Design review: a minibinder against Rotaria NatE

The target was the N-terminal methionine N(alpha)-acetyltransferase NatE from Rotaria.

Target sequence: MNRFFSRRIKKAKKNSSSIQIYHHRLFPWEDLIDVLYPLFYADYQYEDLIALINAANHIFCAYDENEGCVGCALLKDSSIRGLYVSLFGVRQSSQHRGVGTQLLEKIIRWARRTYYRFISLHVHVLNHKAIGLYEKVGFRKEDYLTNFYYQSSKPKPDAFQMILYLR

Starting binder, 78 residues: MNRPLLYVILLDMKGEDKRELLAAFDEFVELYRKYRANGRRLSEEDKRRAREALEVMRRILEGTPFAGVVRDQAKIVE

Predicted structure:
């Protein structure tokens, strides 16, 4: 899992430029990699990211008119009609613009019109900003997984599993 | 291969391959923790165990979309 970047959208006056969010099964790999690799290279090799992109059942991307793809989410079907957020990220340069909130809200609105029962993800227990964002949009901590991020050099390499119930 | 990636891989797997992959991954993680705890060193026996676990994972994932995600952990098995 890997929501290392997000921001509250309280004061977005400067961030009023056009952000459009698209949902497709496929996007140009370069657009996705340009967002994801700078965020996740410490934990994922390039080939890992390509494999996750190829495995995704749904992809949501946020495009800025001038900067191109500034955020994306890779979603994977899971058992029992679950929807798993395998990667979620927003370019560091696009922080403080509410892109992460807009992506999550679009995903949740779309998912409520489907037969999925819930959306789930994992997040590093010390990533308080991401946890706060997920809780704000309706995710709740459901499990604690010790050493989920076992290769991380960060203290406490543990994860919360967070779930948002749709039904 | 990291644990978040394994989680995604297991979403598509069933049966004996799933059990064998998970067992090999758990063995490797245990050895990786030992490696970190012992000043980044393993005994020759533990290196052999780590190489075996990595090979099992590589064999199971061959021919799947995830065939390339297992990497030799050169530091741990050197």

All structures and binding outcomes here were computed, and none was measured in an assay.

Round 1. Flagging lysine in place of both Arg3 and Leu5: predicted to bind far more loosely than the working design, then the starting sequence. In the binder's first helix, Arg3 had rested on the target's Phe148, and Leu5 on its Asp48 and Leu52. The variant had no reliable pose and was dropped. A charge may have been a poor substitute for leucine's nonpolar contact.

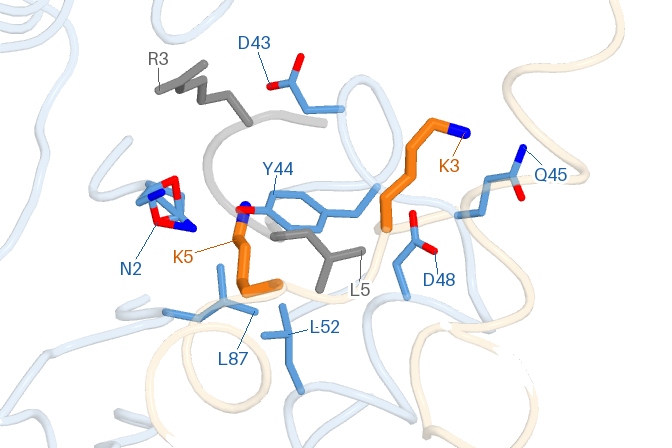
Lysines at binder positions 3 and 5, overlaid on the earlier pose near target Tyr44, Asp48 and Leu52, with old side chains gray, new ones orange and target residues blue. In every panel, a dashed line is a polar contact in that particular model; the text goes by what most predictions agree on, which may be fewer bonds.

Round 2. The variant with alanine in place of Tyr32 and aspartate in place of Phe66 had much weaker predicted binding than the working design. Tyr32, in the binder's second helix, had lain against target Tyr150 and Gln151, while loop residue Phe66 covered target Ala51 and Ala55. No dependable complex emerged, perhaps because both aromatic surfaces were gone.

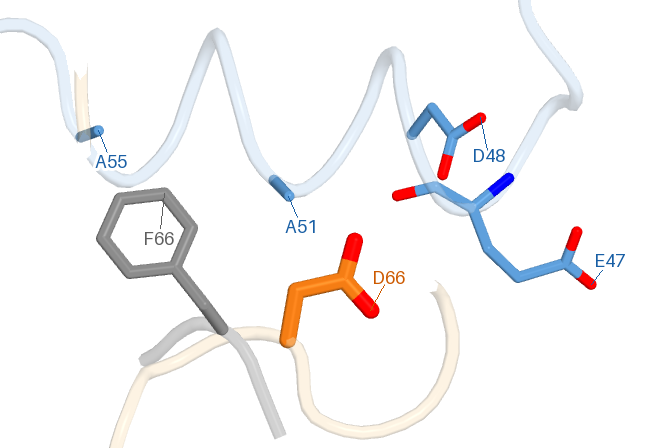
Aspartate in place of Phe66, near target Asp48, Ala51 and Ala55.

Round 3. With tryptophan in place of Tyr7, phenylalanine in place of Tyr32 and methionine in place of Arg36, the binder's modelled grip was worse. Tyr7 had met target Tyr84 and His122, and Arg36 had only grazed the target loop from Tyr150 to Ser153. Crowding by tryptophan was possible, but an uncertain pose left the cause open.

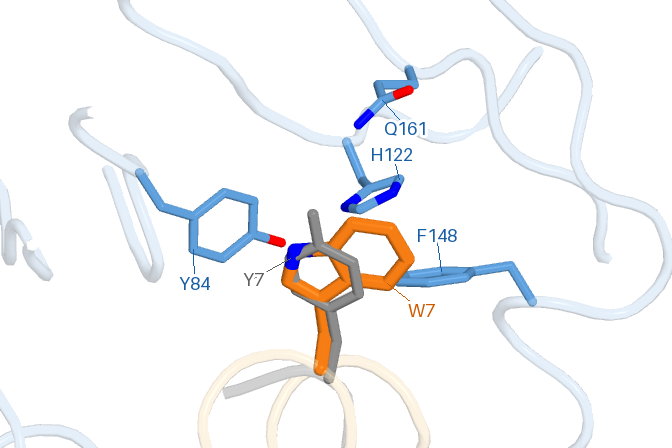
Tryptophan in place of Tyr7, near target Tyr84, His122 and Phe148.

Round 4. Leucine in place of Val8, phenylalanine in place of Tyr32 and lysine in place of Arg33 sharply weakened predicted affinity. Val8 had sat among target Leu52, Lys76 and Tyr84, and Arg33 against target Asn147. The swaps looked conservative, yet the model could not place the binder reliably. Leucine may have needed more room than valine's site offered.

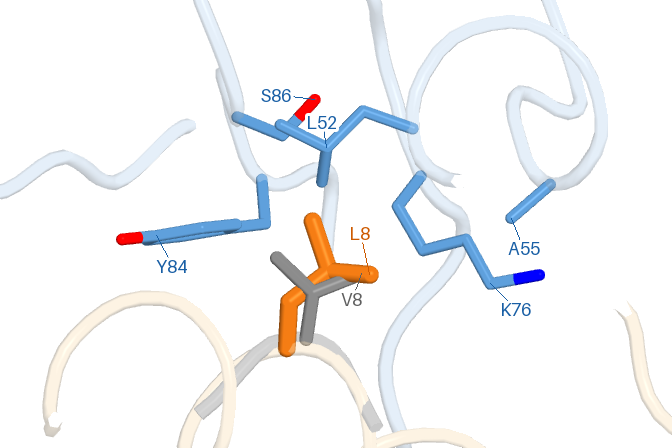
Leucine in place of Val8, near target Leu52, Lys76 and Tyr84.

Round 5. Flagging aspartate in place of Pro4 and leucine in place of Gln73: predicted to be far looser than the working design. Pro4 had touched the rings of target Phe148 and Tyr149, whereas Gln73 only brushed target Gln151. The pose became uncertain. A short, charged side chain may have fitted poorly among those rings, though neither swap was tested alone.

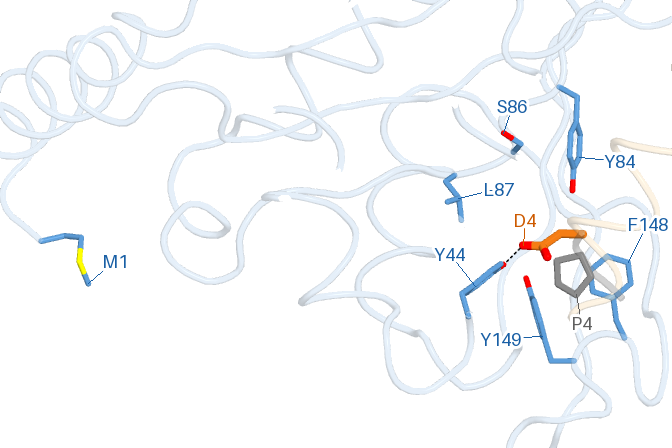
Aspartate in place of Pro4, near target Tyr44, Phe148 and Tyr149.

Round 6. For glutamate in place of Asp12 and tryptophan in place of Val29, computed binding was much weaker. Asp12 had formed a salt bridge with target Lys76, and Val29 had leaned on target Tyr150. No trustworthy pose showed whether the longer acid or the bulky ring was responsible. The starting sequence remained the working design.

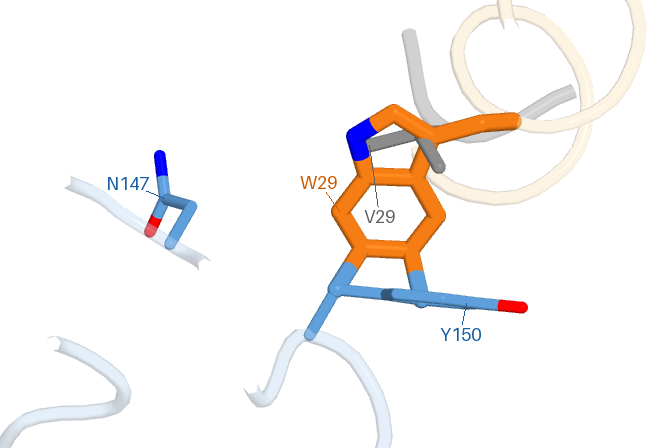
Tryptophan in place of Val29, near target Asn147 and Tyr150.

Round 7. With glutamate in place of both Pro4 and Tyr7, the binder was predicted to grip better. Glu4 kept proline's contact with target Phe148 and made hydrogen bonds to target Tyr44 and Tyr149. Glu7 still lay against target Tyr84 and His122 and also reached Phe148. Glutamate plausibly suited this aromatic patch because its stem can rest on rings while its tip accepts hydrogen bonds from tyrosines. The gain came although binder Arg71 lost its salt bridge to target Asp48 and binder Asp72 approached the like-charged target Glu47. This became the working design.

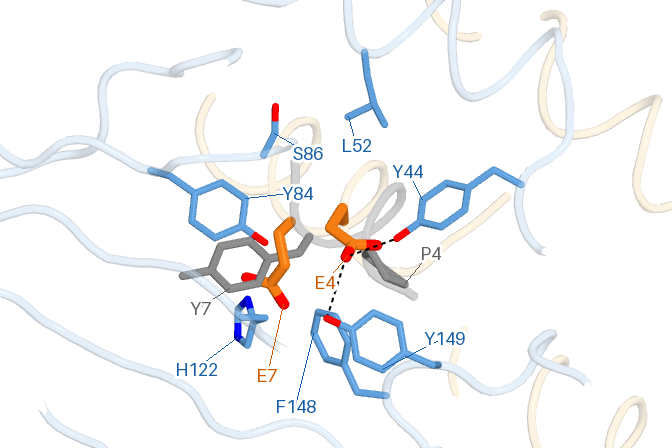
Glutamates in place of Pro4 and Tyr7, near target Tyr44, Tyr84, His122, Phe148 and Tyr149.

Round 8. Arginine in place of Asn2 and tryptophan in place of Val8 greatly reduced predicted affinity. Asn2 had touched target Tyr44 and hydrogen-bonded through its backbone to target Asp48. The variant found no convincing pose and was set aside. As in round 4, enlarging Val8 may have overfilled the space beside target Lys76 and Tyr84.

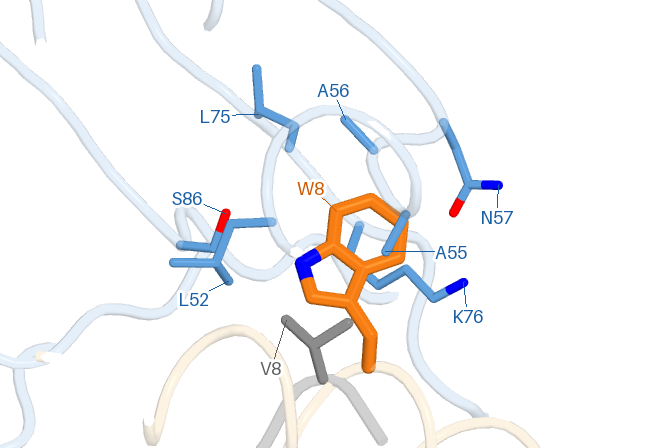
Tryptophan in place of Val8, overlaid on the earlier pose near target Leu52, Ala55 and Lys76.

Round 9. Flagging glutamine in place of Leu11 and tyrosine in place of Phe66: modelled as tighter than the working design. Gln11 kept leucine's contacts with target Lys76 and Ser78, gave up Tyr84, and hydrogen-bonded to the backbone of target Ser79. Tyr66 rested on target Ala55, as phenylalanine had. Binder Arg71 settled against target Glu47 and the unfavorable approach of Asp72 disappeared, which may also have helped. Both swaps were carried forward.

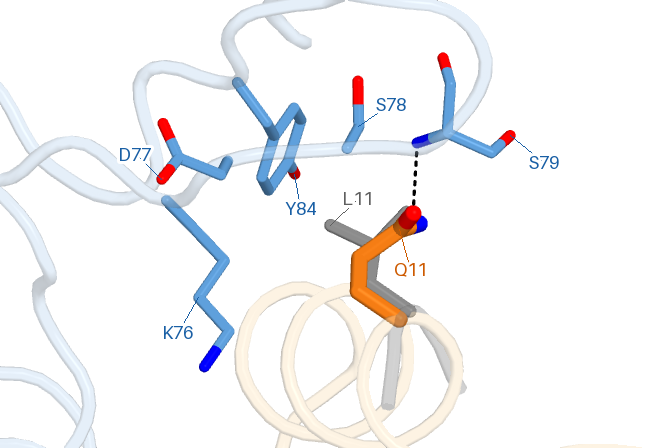
Glutamine in place of Leu11, near target Lys76, Ser78, Ser79 and Tyr84.

Round 10. The variant with arginine in place of Tyr66 and aspartate in place of Arg71 had far weaker computed binding, and no reliable pose. It removed the ring from target Ala55 and put an acid where arginine had touched target Glu47. Lost nonpolar contact and charge repulsion were both plausible causes.

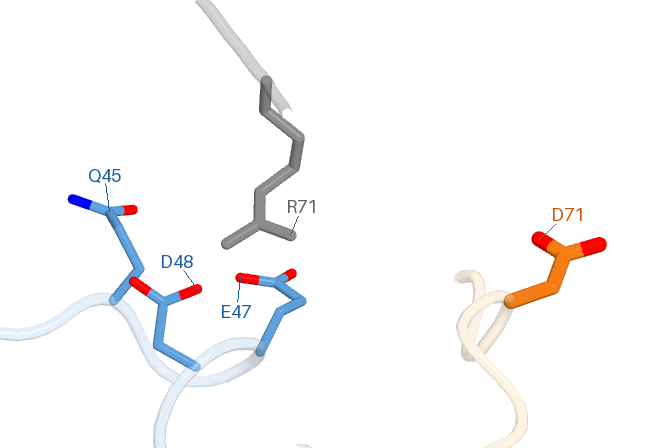
Aspartate in place of Arg71, overlaid on the earlier pose near target Gln45, Glu47 and Asp48.

Round 11. With glycine in place of Leu5 and arginine in place of Gln73, the predicted grip was much worse. Leu5 had covered target Asp48, Ala51 and Leu52, but glycine only skimmed target Tyr44 and Leu52. Arg73 traded glutamine's contact with target Gln45 for a salt bridge to Asp48, while binder Asn2 lost its hold on that aspartate. The new bridge apparently could not offset these losses, and glycine may also have loosened the helix.

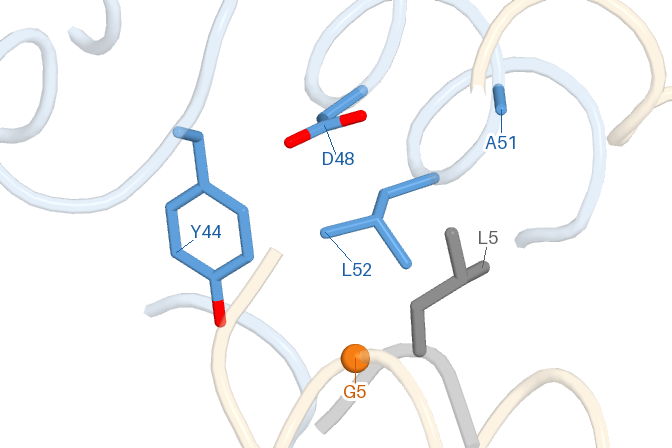
Glycine in place of Leu5, near target Tyr44, Asp48, Ala51 and Leu52.

Round 12. Alanine in place of Asn2, leucine in place of Gln11 and methionine in place of Arg33 improved predicted affinity. Ala2 lost asparagine's side-chain hydrogen bond to target Asp48 but kept the backbone one. Leu11 gave up target Ser79 and regained Tyr84. Met33 exchanged a hydrogen bond to target Asn147 for nonpolar contact spanning Asn147 and Tyr150, and binder Arg36 gained a hydrogen bond to the Tyr150 backbone. Closer packing may have outweighed the lost polar contacts, although binder Val8 slipped off target Leu52. All three swaps entered the working design.

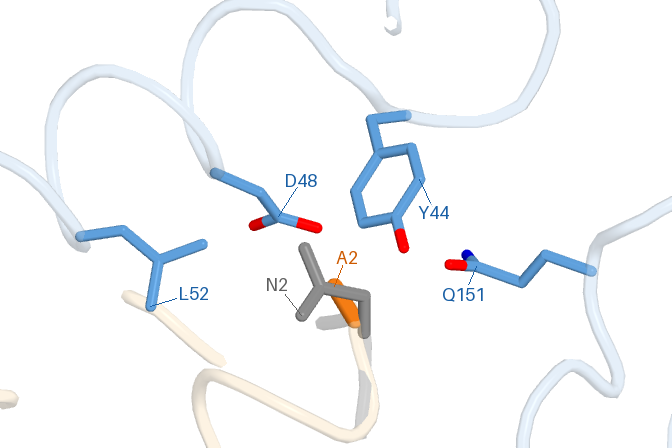
Alanine in place of Asn2, near target Tyr44, Asp48 and Leu52.

Round 13. Flagging tyrosine in place of Met1, methionine in place of Glu4 and glutamine in place of Leu5: expected to be far looser. Met1 had bonded through its backbone to target Tyr150. Methionine could not reproduce Glu4's hydrogen bond to target Tyr44, and glutamine was a polar replacement for the leucine on target Ala51 and Leu52. Without a credible pose, these explanations remained inferences.

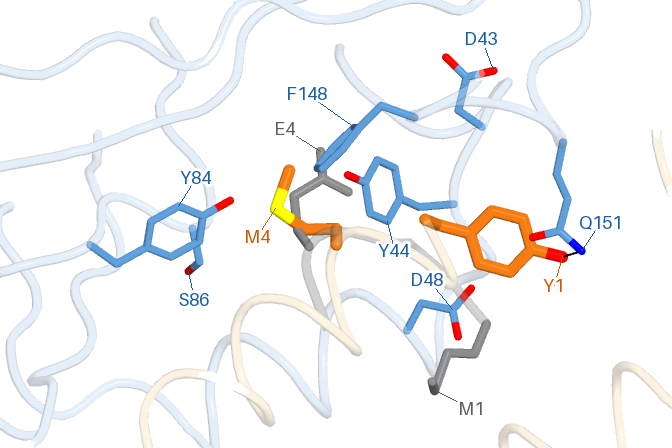
Methionine in place of Glu4 and tyrosine in place of Met1, near target Tyr44, Phe148 and Gln151.

Round 14. For tyrosine in place of both Met1 and Glu4, with lysine in place of Arg71, modelled binding was much weaker and the pose unresolved. Glu4 had fitted among target Tyr44, Leu52 and Phe148, where a ring may have been too bulky. Lysine kept the charge of Arg71, which had touched target Glu47. Tyr1 was shared with round 13, so it could also have explained both results.

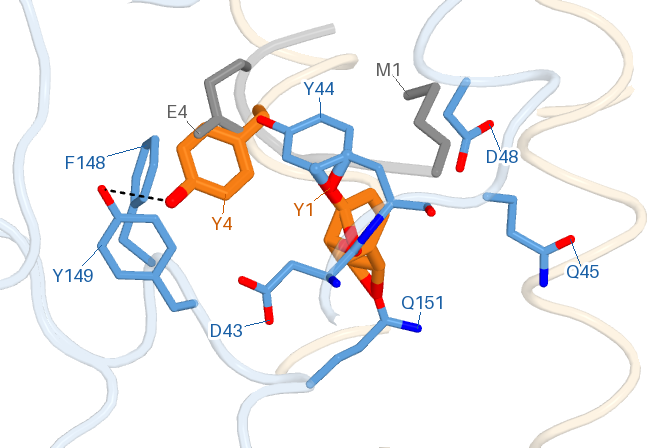
Tyrosines in place of Met1 and Glu4, near target Tyr44, Phe148 and Tyr149.

Round 15. With tyrosine in place of Glu7 and aspartate in place of Val29, the binder was predicted to grip far worse. Tyr7 touched target Tyr84 and His122 but missed Phe148, and binder Glu4 lost target Leu52 and Phe148. Asp29 kept valine's contact with target Tyr150 and added a hydrogen bond to it. That bond may not have repaid the cost of shielding a charge from water and disturbing the first helix's fit. The working design stayed unchanged.

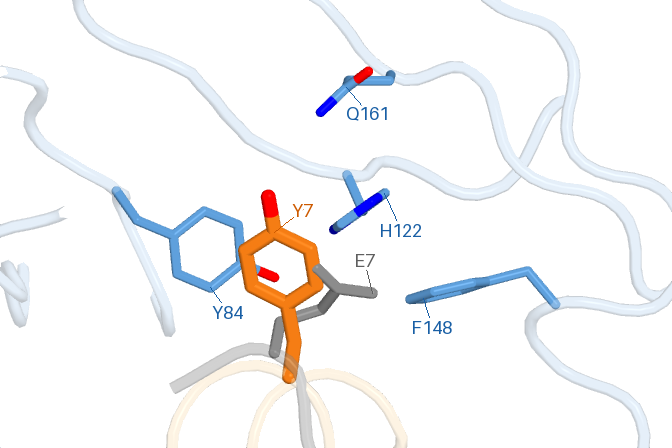
Tyrosine in place of Glu7, near target Tyr84, His122 and Phe148.

Round 16. Asparagine in place of Val69 and glutamate in place of Gln73 raised predicted affinity. Neither loop position had held a consistent target contact in the working design. Asn69 hydrogen-bonded to target Asp48 and the backbone of target Glu47, while Glu73 rested on target Gln45. An amide that donates hydrogen bonds plausibly suited this acidic edge better than valine. Both swaps were kept.

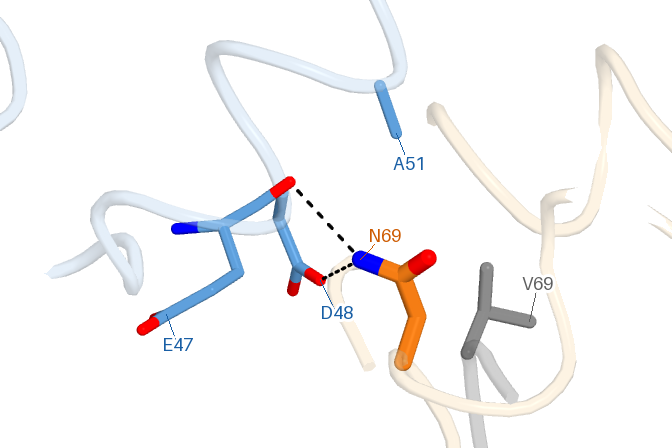
Asparagine in place of Val69, near target Glu47, Asp48 and Ala51.

The round 16 design was the best overall, with a confidently modelled interface and far stronger predicted binding than the start. It differed from the start by Ala2, Glu4, Glu7, Met33, Tyr66, Asn69 and Glu73.

Final binder: MARELLEVILLDMKGEDKRELLAAFDEFVELYMKYRANGRRLSEEDKRRAREALEVMRRILEGTPYAGNVRDEAKIVE

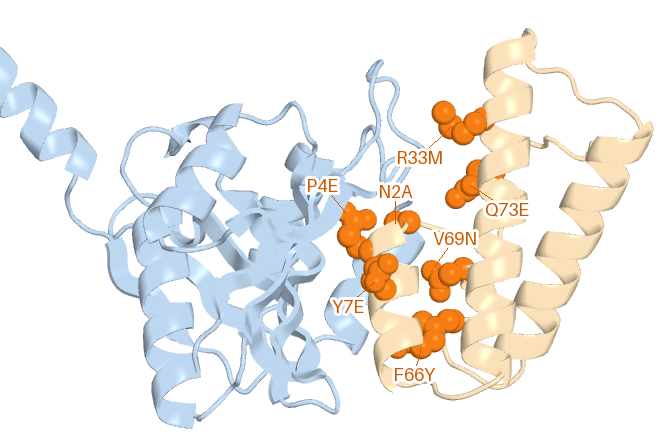
The final complex, with the target pale blue, the binder pale orange and side chains changed from the start as orange spheres.

Every round combined swaps, so the preferences at individual positions are inferred. In the binder's first helix, the predictions favored glutamates at 4 and 7 against the target's Tyr44, Tyr84, His122 and Phe148. They also favored leucine at 5 on target Ala51 and Leu52, compact valine at 8, and Asp12 paired with target Lys76. Position 11 accepted leucine or glutamine. Met1 and Ala2 held target Tyr150 and Asp48 through backbone hydrogen bonds.

In the second helix, the predictions favored surrounding target Tyr150 with the largely nonpolar Phe25, Val29, Tyr32 and Met33, with Arg36 bonding to the target's backbone. In the binder's later loop, they favored a hydrogen-bond donor at 69 facing target Glu47 and Asp48, alongside Glu73 on target Gln45. Position 66 fared best as an aromatic, although it made no steady contact in the final model.

The predictions argued against glycine or polar residues at 5, larger side chains at 8, tryptophan or aspartate at 29, charges at 66, and replacing Met1, Glu4, Glu7, Tyr32 or Arg71 in the combinations tried. A new salt bridge or hydrogen bond did not rescue predicted binding when the first helix lost its close fit.